An exposed arginine, followed in the same loop by an isoleucine and a phenylalanine, marked the site on the target, a bacterial DUF1499 domain-containing protein. A 91-residue minibinder lay across this site, touching it with two helices.

Target: MMNILLAAFLLMSCTLERSEMLGIHNNKLSPCPSNPNCVCSDSHDEKHYIEPYRLKVEPHQGWEALKEVISSLPRTRIISVSSHYLHTEARSRIFRFVDDLEFQLRPQQRIIAVRSAARLGYYDFGVNRSRIEEIRHKLRIREVLQSAVESQ

Starting binder: NLSPEELEEYFEEVREAIFDFIVFLGRYGGMALLLSEEKRKAYLEALFEMLPEAFEMFWEEAKRIVRRYLGGDDDEEVDEEVAKVIAEILF

Predicted starting complex, target first:
């Protein structure tokens, strides 16, 4: 019982701070904090940087494919969606850790900017990076992304 | 009697459960690095008090996976199968 109260207190503090980072600010996704549990295509440092999804189809066709891929993922729930922004929660199997996935369609650049970040904790052992790459793979199967060769 | 595909799914689910427990340790254990020196010891003491419960949550999930794929009503038999599959994955 004491452990549950301590965990709830820590969760509340971390959740409130991380929720203010969600969303689009100055036309961009928020950069990652220092924790090694976040990747973002708008981050500047190698540790947190991840490539955006580079589209080879009409931008909104790629956007619809992304929503379909997200809907197929286990323990993943769309929280809000618009024509250019998508916020998704992914939860772990046992301990129900929440990671926030954010996607921003940028039609003029023909990309989908991406951010995946743990809400709580420190080390994620690459879970957030792996999740963005799993989604990238599924989008490539759907023929909506440039290949690594084409993107050069 | 599992098909080859069902056997691979079984091992993958157990691997995922093992990984989720490992990530739990990293996510909570690593938070000690974000705390001031005064708070760090108390935090680690609370974390160690949580470990038996976290292990039970992991073990119960592993049992659910074993039952789903292999069956079994006897808790002792299911516990043995969980121990076997975890050891096989880890070693």
């Amino acid at each position: 019982m004491m452990n549950i109260l301590l965990a709830a207190f820590l969760l509340m503090s971390c959740t409130l701070e991380r929720s203010e980072m969600l969303g689009i600010h100055n036309n961009k996704l928020s950069p990652c904090p220092s924790n090694p549990n976040c990747v973002c295509s708008d981050s500047h440092d190698e540790k947190h940087y991840i490539e955006p999804y580079r589209l080879k189809v009409e931008p909104h066709q790629g956007w619809e494919a992304l929503k379909e891929v997200i809907s197929s993922l286990p323990r993943t729930r769309i929280i809000s969606v618009s024509s250019h922004y998508l916020h998704t929660e992914a939860r772990s199997r046992i301990f129900r850790f929440v990671d926030d996935l954010e996607f921003q369609l940028r039609p003029q650049q023909r990309i989908i900017a991406v951010r995946s970040a743990a809400r709580l904790g420190y080390y994620d052992f690459g879970v957030n990076r792996s999740r963005i790459e799993e989604i990238r793979h599924k989008l490539r199967i759907r023929e909506v992304l440039q290949s690594a060769v084409e993107s050069q | 009697n599992l098909s080859p595909e069902e056997l691979e799914e079984y091992f993958e689910e157990v691997r995922e459960a093992i990984f989720d427990f490992i990530v739990f340790l990293g996510r909570y254990g690593g938070m000690a690095l974000l705390l001031s020196e005064e708070k760090r010891k108390a935090y680690l003491e609370a974390l160690f008090e949580m470990l038996p419960e976290a292990f039970e949550m992991f073990w119960e999930e592993a049992k659910r996976i074993v039952r789903r794929y292999l069956g079994g009503d006897d808790d002792e038999e299911v516990d043995e199968e969980v121990a076997k599959v975890i050891a096989e994955i880890l070693f």

All structures and binding effects were computed, not measured, and may be mistaken.

## Trial 1: Phe19 to Leu, Tyr28 to Arg, Phe58 to His

Binder Phe19 rested on target Phe125 and Val127, Tyr28 on target Phe97 and Leu120, and Phe58 on target Ile94. These replacements yielded a binder predicted to grip far less firmly than the starting design, which remained the current lead. No reliable pose emerged. Putting polar groups against hydrophobic surface was a plausible cause.

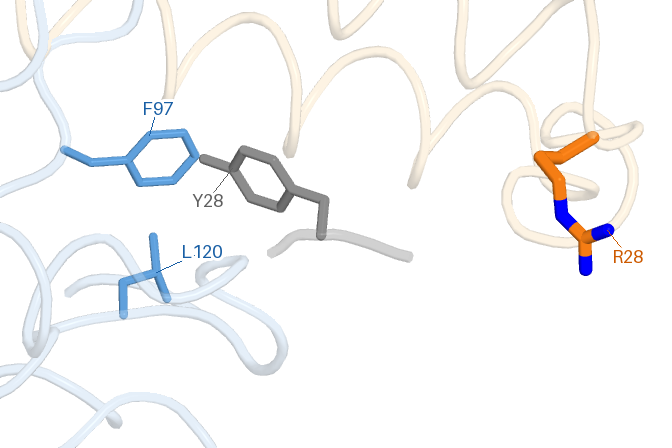
Tyr28 to Arg, overlaid on the earlier pose, with the old side chain gray, the new one orange, and target Phe97 and Leu120 blue. In every panel, a dashed line is a polar contact in that particular model; the discussion ignores those that don't recur across predictions.

## Trial 2: Phe21 to Tyr

This trial looked at binder Phe21, which touched target Phe95. The prediction for Tyr was essentially unchanged binding, and the current lead stayed. The ring kept its contact, suggesting that the hydroxyl was simply tolerated.

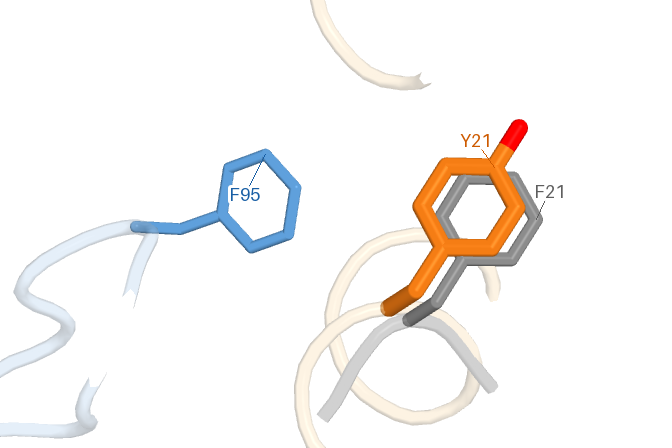
Phe21 to Tyr beside target Phe95.

## Trial 3: Ile22 to Tyr

Binder Ile22 lay against target Phe125. The Tyr variant, set against the current lead, was a weaker predicted binder. Tyr only grazed Phe125, and binder Met57 lost target Ile94, so looser packing probably contributed.

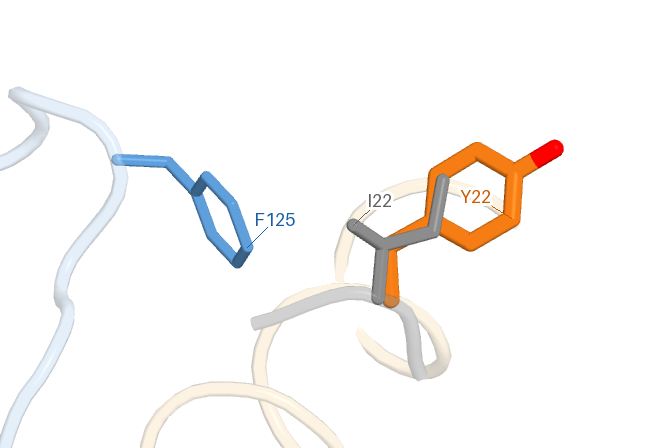
Ile22 to Tyr beside target Phe125.

## Trial 4: Met31 to Trp

Binder Met31 touched target Gly121. Carrying Trp there, the binder was expected to attach less firmly than the current lead. Trp kept that contact and also reached target Cys14, so the contacts did not explain the loss.

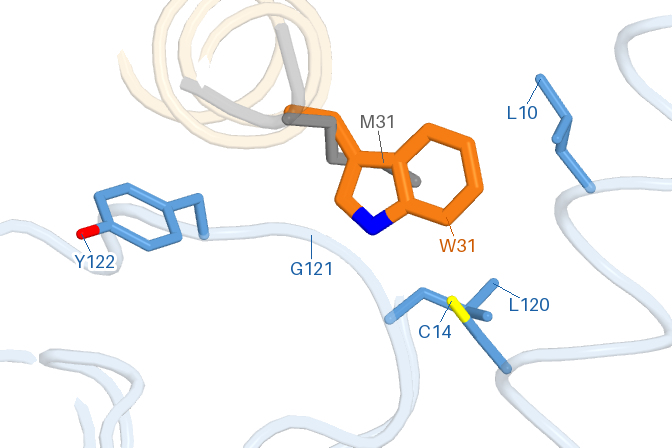
Met31 to Trp near target Cys14, Leu120 and Gly121.

## Trial 5: Ala54 to Leu

Ala54, on the binder's second helix, met target Phe95. Leu yielded a binder modelled to grip about as firmly as the current lead, and was not kept. Its extra bulk found no new partner.

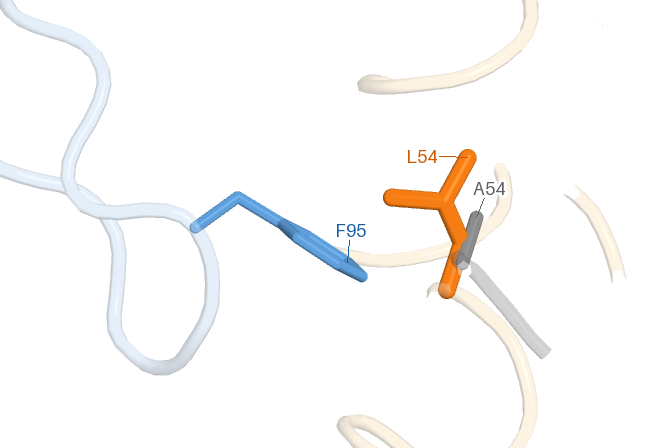
Ala54 to Leu beside target Phe95.

## Trial 6: Gly26 to Tyr, Arg27 to Met, Met57 to His

Binder Gly26 hydrogen-bonded backbone to backbone with target Tyr123. Binder Arg27 did likewise with target Tyr122 and Tyr123, leaned on Phe97 and formed a salt bridge with Asp99. Binder Met57 covered target Ile94 and Phe95.

The predicted call was sharply reduced binding relative to the current lead. The variant could not be placed with confidence. Crowding the backbone pairing or losing the salt bridge might have been responsible, but neither was tested alone.

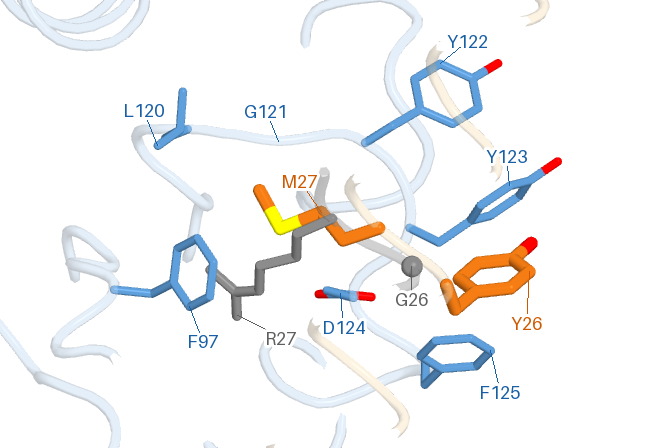
Gly26 to Tyr and Arg27 to Met, overlaid on the earlier pose near target Phe97, Tyr122 and Tyr123.

## Trial 7: Glu13 to Gln

Binder Glu13 formed a salt bridge with target Arg93. The Gln variant was predicted to be roughly equivalent to the current lead, and was set aside. Gln hardly reached the arginine. The bridge was perhaps dispensable because binder Glu16 and Glu61 also paired with that charge.

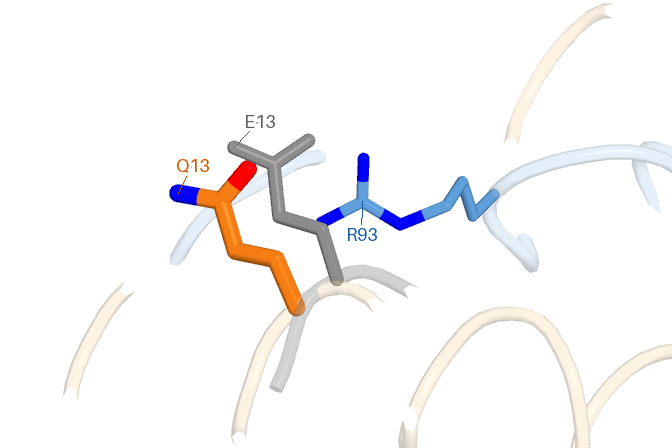
Glu13 to Gln beside target Arg93.

## Trial 8: Phe19 to Met

Binder Phe19 sat on target Phe125 and Val127. Carrying Met instead, the binder was expected to attach more firmly, and it became the current lead. Met kept only Val127, but binder Val23 gained target Asp124 and binder Arg27 gained target Gly121. A flexible side chain may have let the helix settle closer to this loop.

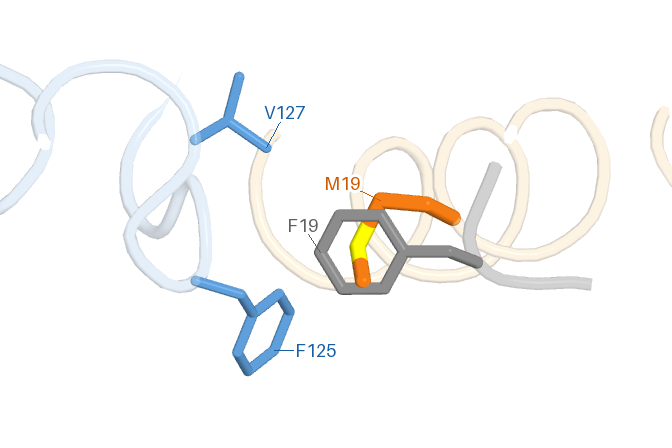
Phe19 to Met beside target Phe125 and Val127.

## Trial 9: Val23 to Ser

Binder Val23 now pressed on target Asp124. Ser yielded a binder predicted to grip more firmly than the current lead, and was carried forward with Met19. Ser only brushed the target loop, while binder Arg27 traded target Gly121 for Asp124. A small polar group probably suited the acidic neighbour better than a branched hydrophobic one.

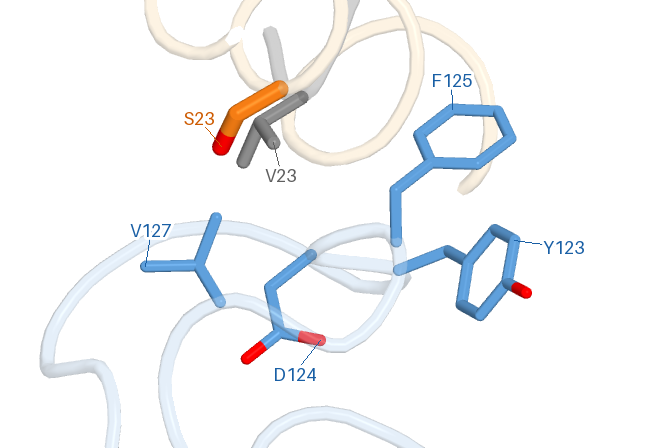
Val23 to Ser near target Tyr123, Asp124, Phe125 and Val127.

## Trial 10: Lys39 to Asn

Binder Lys39 had no lasting contact with the target. The prediction for Asn was no real effect on binding, so the current lead stood. Asn found no steady partner either, as expected away from the interface.

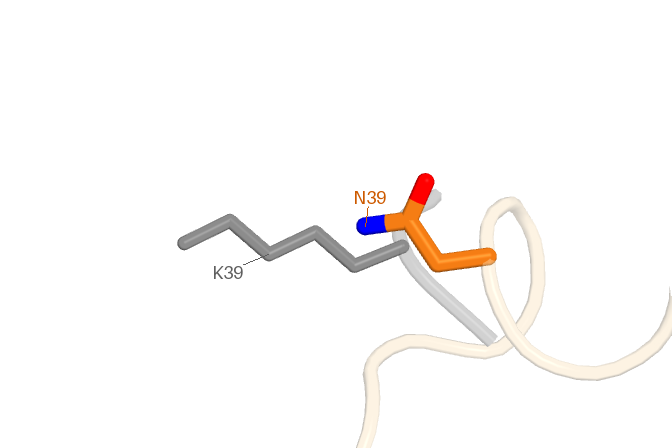
Lys39 to Asn, with no target residue near enough to draw.

## Trial 11: Asp20 to Ser

Binder Asp20 nestled into a target loop, hydrogen-bonding to Ser92 and the backbone of Arg93, Ile94 and Phe95. The Ser variant, set against the current lead, was a far weaker predicted binder. Ser held only Arg93, binder Arg27 lost target Asp124, and new contacts with target Leu6 and Phe9 did not compensate. A carboxylate can accept several hydrogen bonds at once, which the short hydroxyl probably could not match.

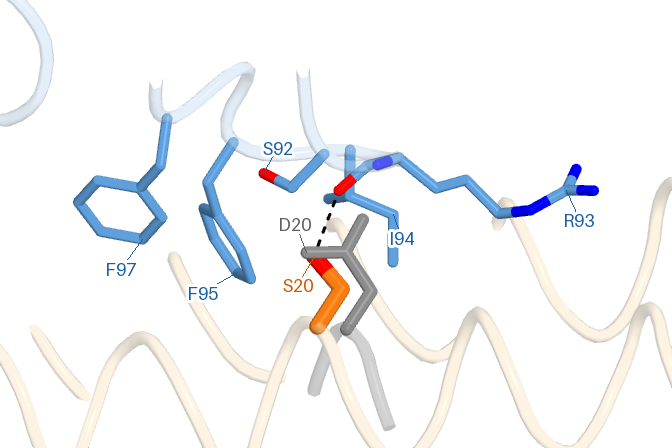
Asp20 to Ser near target Ser92, Arg93, Ile94 and Phe95.

## Trial 12: Phe58 to Ile

Binder Phe58 leaned on target Ile94. Carrying Ile, the binder was expected to attach less firmly than the current lead. Ile touched both target Ile94 and Phe95, but binder Ile65 lost target Arg93. The aromatic ring may have seated the second helix better.

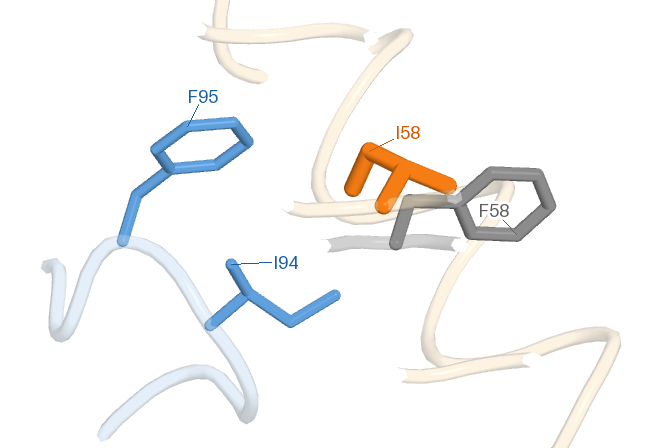
Phe58 to Ile beside target Ile94 and Phe95.

## Trial 13: Glu16 to Phe, Leu34 to Arg, Phe58 to Glu

Binder Glu16 formed salt bridges with target Arg75 and Arg93, while Leu34 touched target Tyr122 and Phe58 target Ile94. The replacements yielded a binder computed to grip far less firmly than the current lead. No dependable pose was found. Lost charge pairing and new charges on hydrophobic surface could both have contributed.

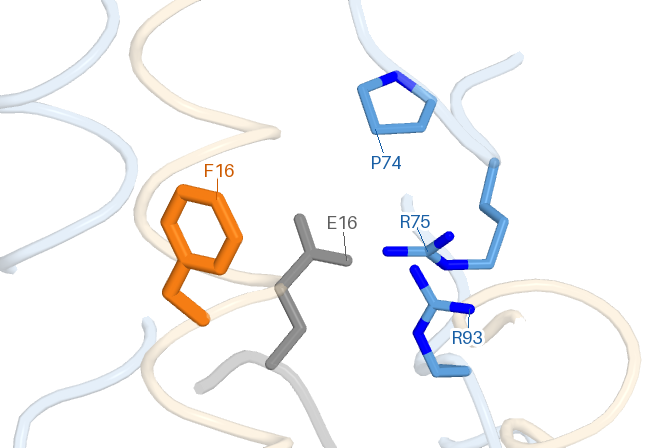
Glu16 to Phe, overlaid on the earlier pose near target Pro74, Arg75 and Arg93.

## Trial 14: Ile22 to Phe, Met50 to Ala, Gly72 to Ile

Binder Ile22 touched target Phe125, whereas binder Met50 and the loop residue Gly72 had no steady target partner. The predicted call was enhanced binding, and all three replacements entered the current lead.

Phe22 kept the contact that Tyr had nearly lost, hinting that the hydroxyl had been the obstacle there. Ala50 met target Leu6 and Phe9, Ile72 stayed off the interface, and binder Ser23 gained a hydrogen bond to the backbone of target Asp124. No single replacement could be credited.

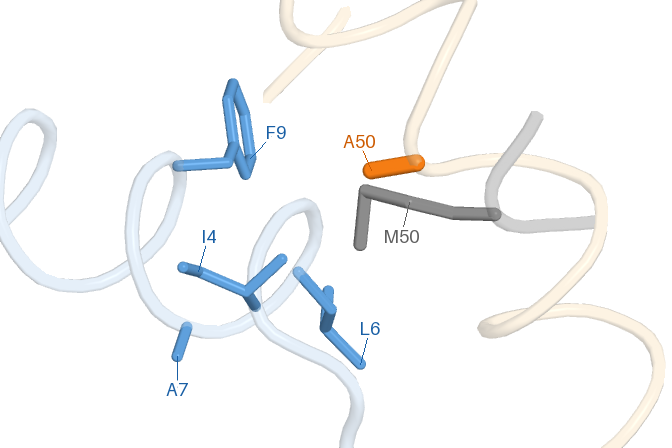
Met50 to Ala near target Ile4, Leu6, Ala7 and Phe9.

## Trial 15: Glu13 to Tyr, Ala17 to Met, Ser23 to Asn

Binder Glu13 paired with target Arg93, Ala17 grazed target Arg93 and Ile94, and Ser23 bonded to the backbone of target Asp124. The variant was a weaker predicted binder than the current lead.

Tyr13 touched Arg93 without a salt bridge, Met17 met Ile94, and Asn23 kept the hydrogen bond while reaching target Phe97. However, binder Arg27 and Ile65 lost target Asp124 and Arg93, respectively. The combined bulk may have shifted the fit.

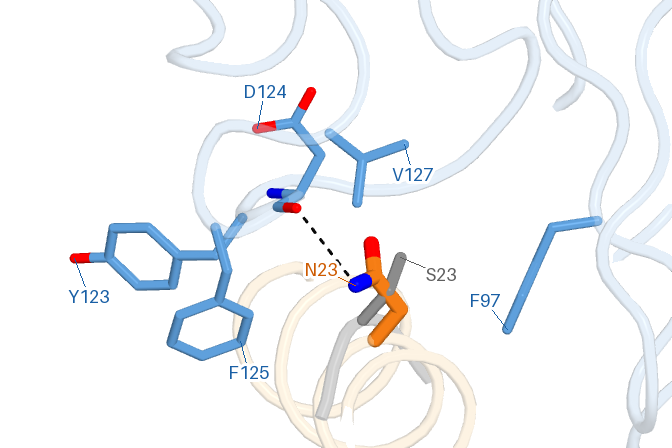
Ser23 to Asn near target Phe97, Asp124 and Phe125.

## What the predictions favored

The best design came from trial 14 and was predicted to bind far better than the start. It carried Phe19 to Met, Ile22 to Phe, Val23 to Ser, Met50 to Ala and Gly72 to Ile.

Final binder: NLSPEELEEYFEEVREAIMDFFSFLGRYGGMALLLSEEKRKAYLEALFEALPEAFEMFWEEAKRIVRRYLGIDDDEEVDEEVAKVIAEILF

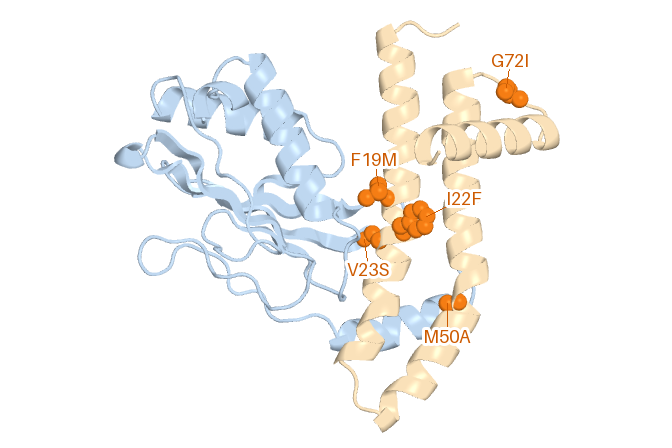
The final complex, with the target pale blue, the binder pale orange and the replaced side chains as orange spheres.

The predictions favored a binder with Asp20 anchored in the target's Ser92 to Phe95 loop. Binder Glu16 and Glu61 met the nearby positive charge, while Phe21, Phe24, Tyr28, Met57 and Phe58 covered the target patch of Ile94, Phe95 and Phe97. Binder Gly26 and Arg27 paired with the backbone around target Tyr123, though they were never tested singly. Along that loop, the preferred binder side chains were flexible and hydrophobic at 19, nonpolar at 22, and small and polar at 23.

The predictions argued against Ser at 20, Tyr at 22, Trp at 31 and Ile at 58, and against combinations that put charges on hydrophobic contacts. Extra contacts alone were no sign of stronger predicted binding.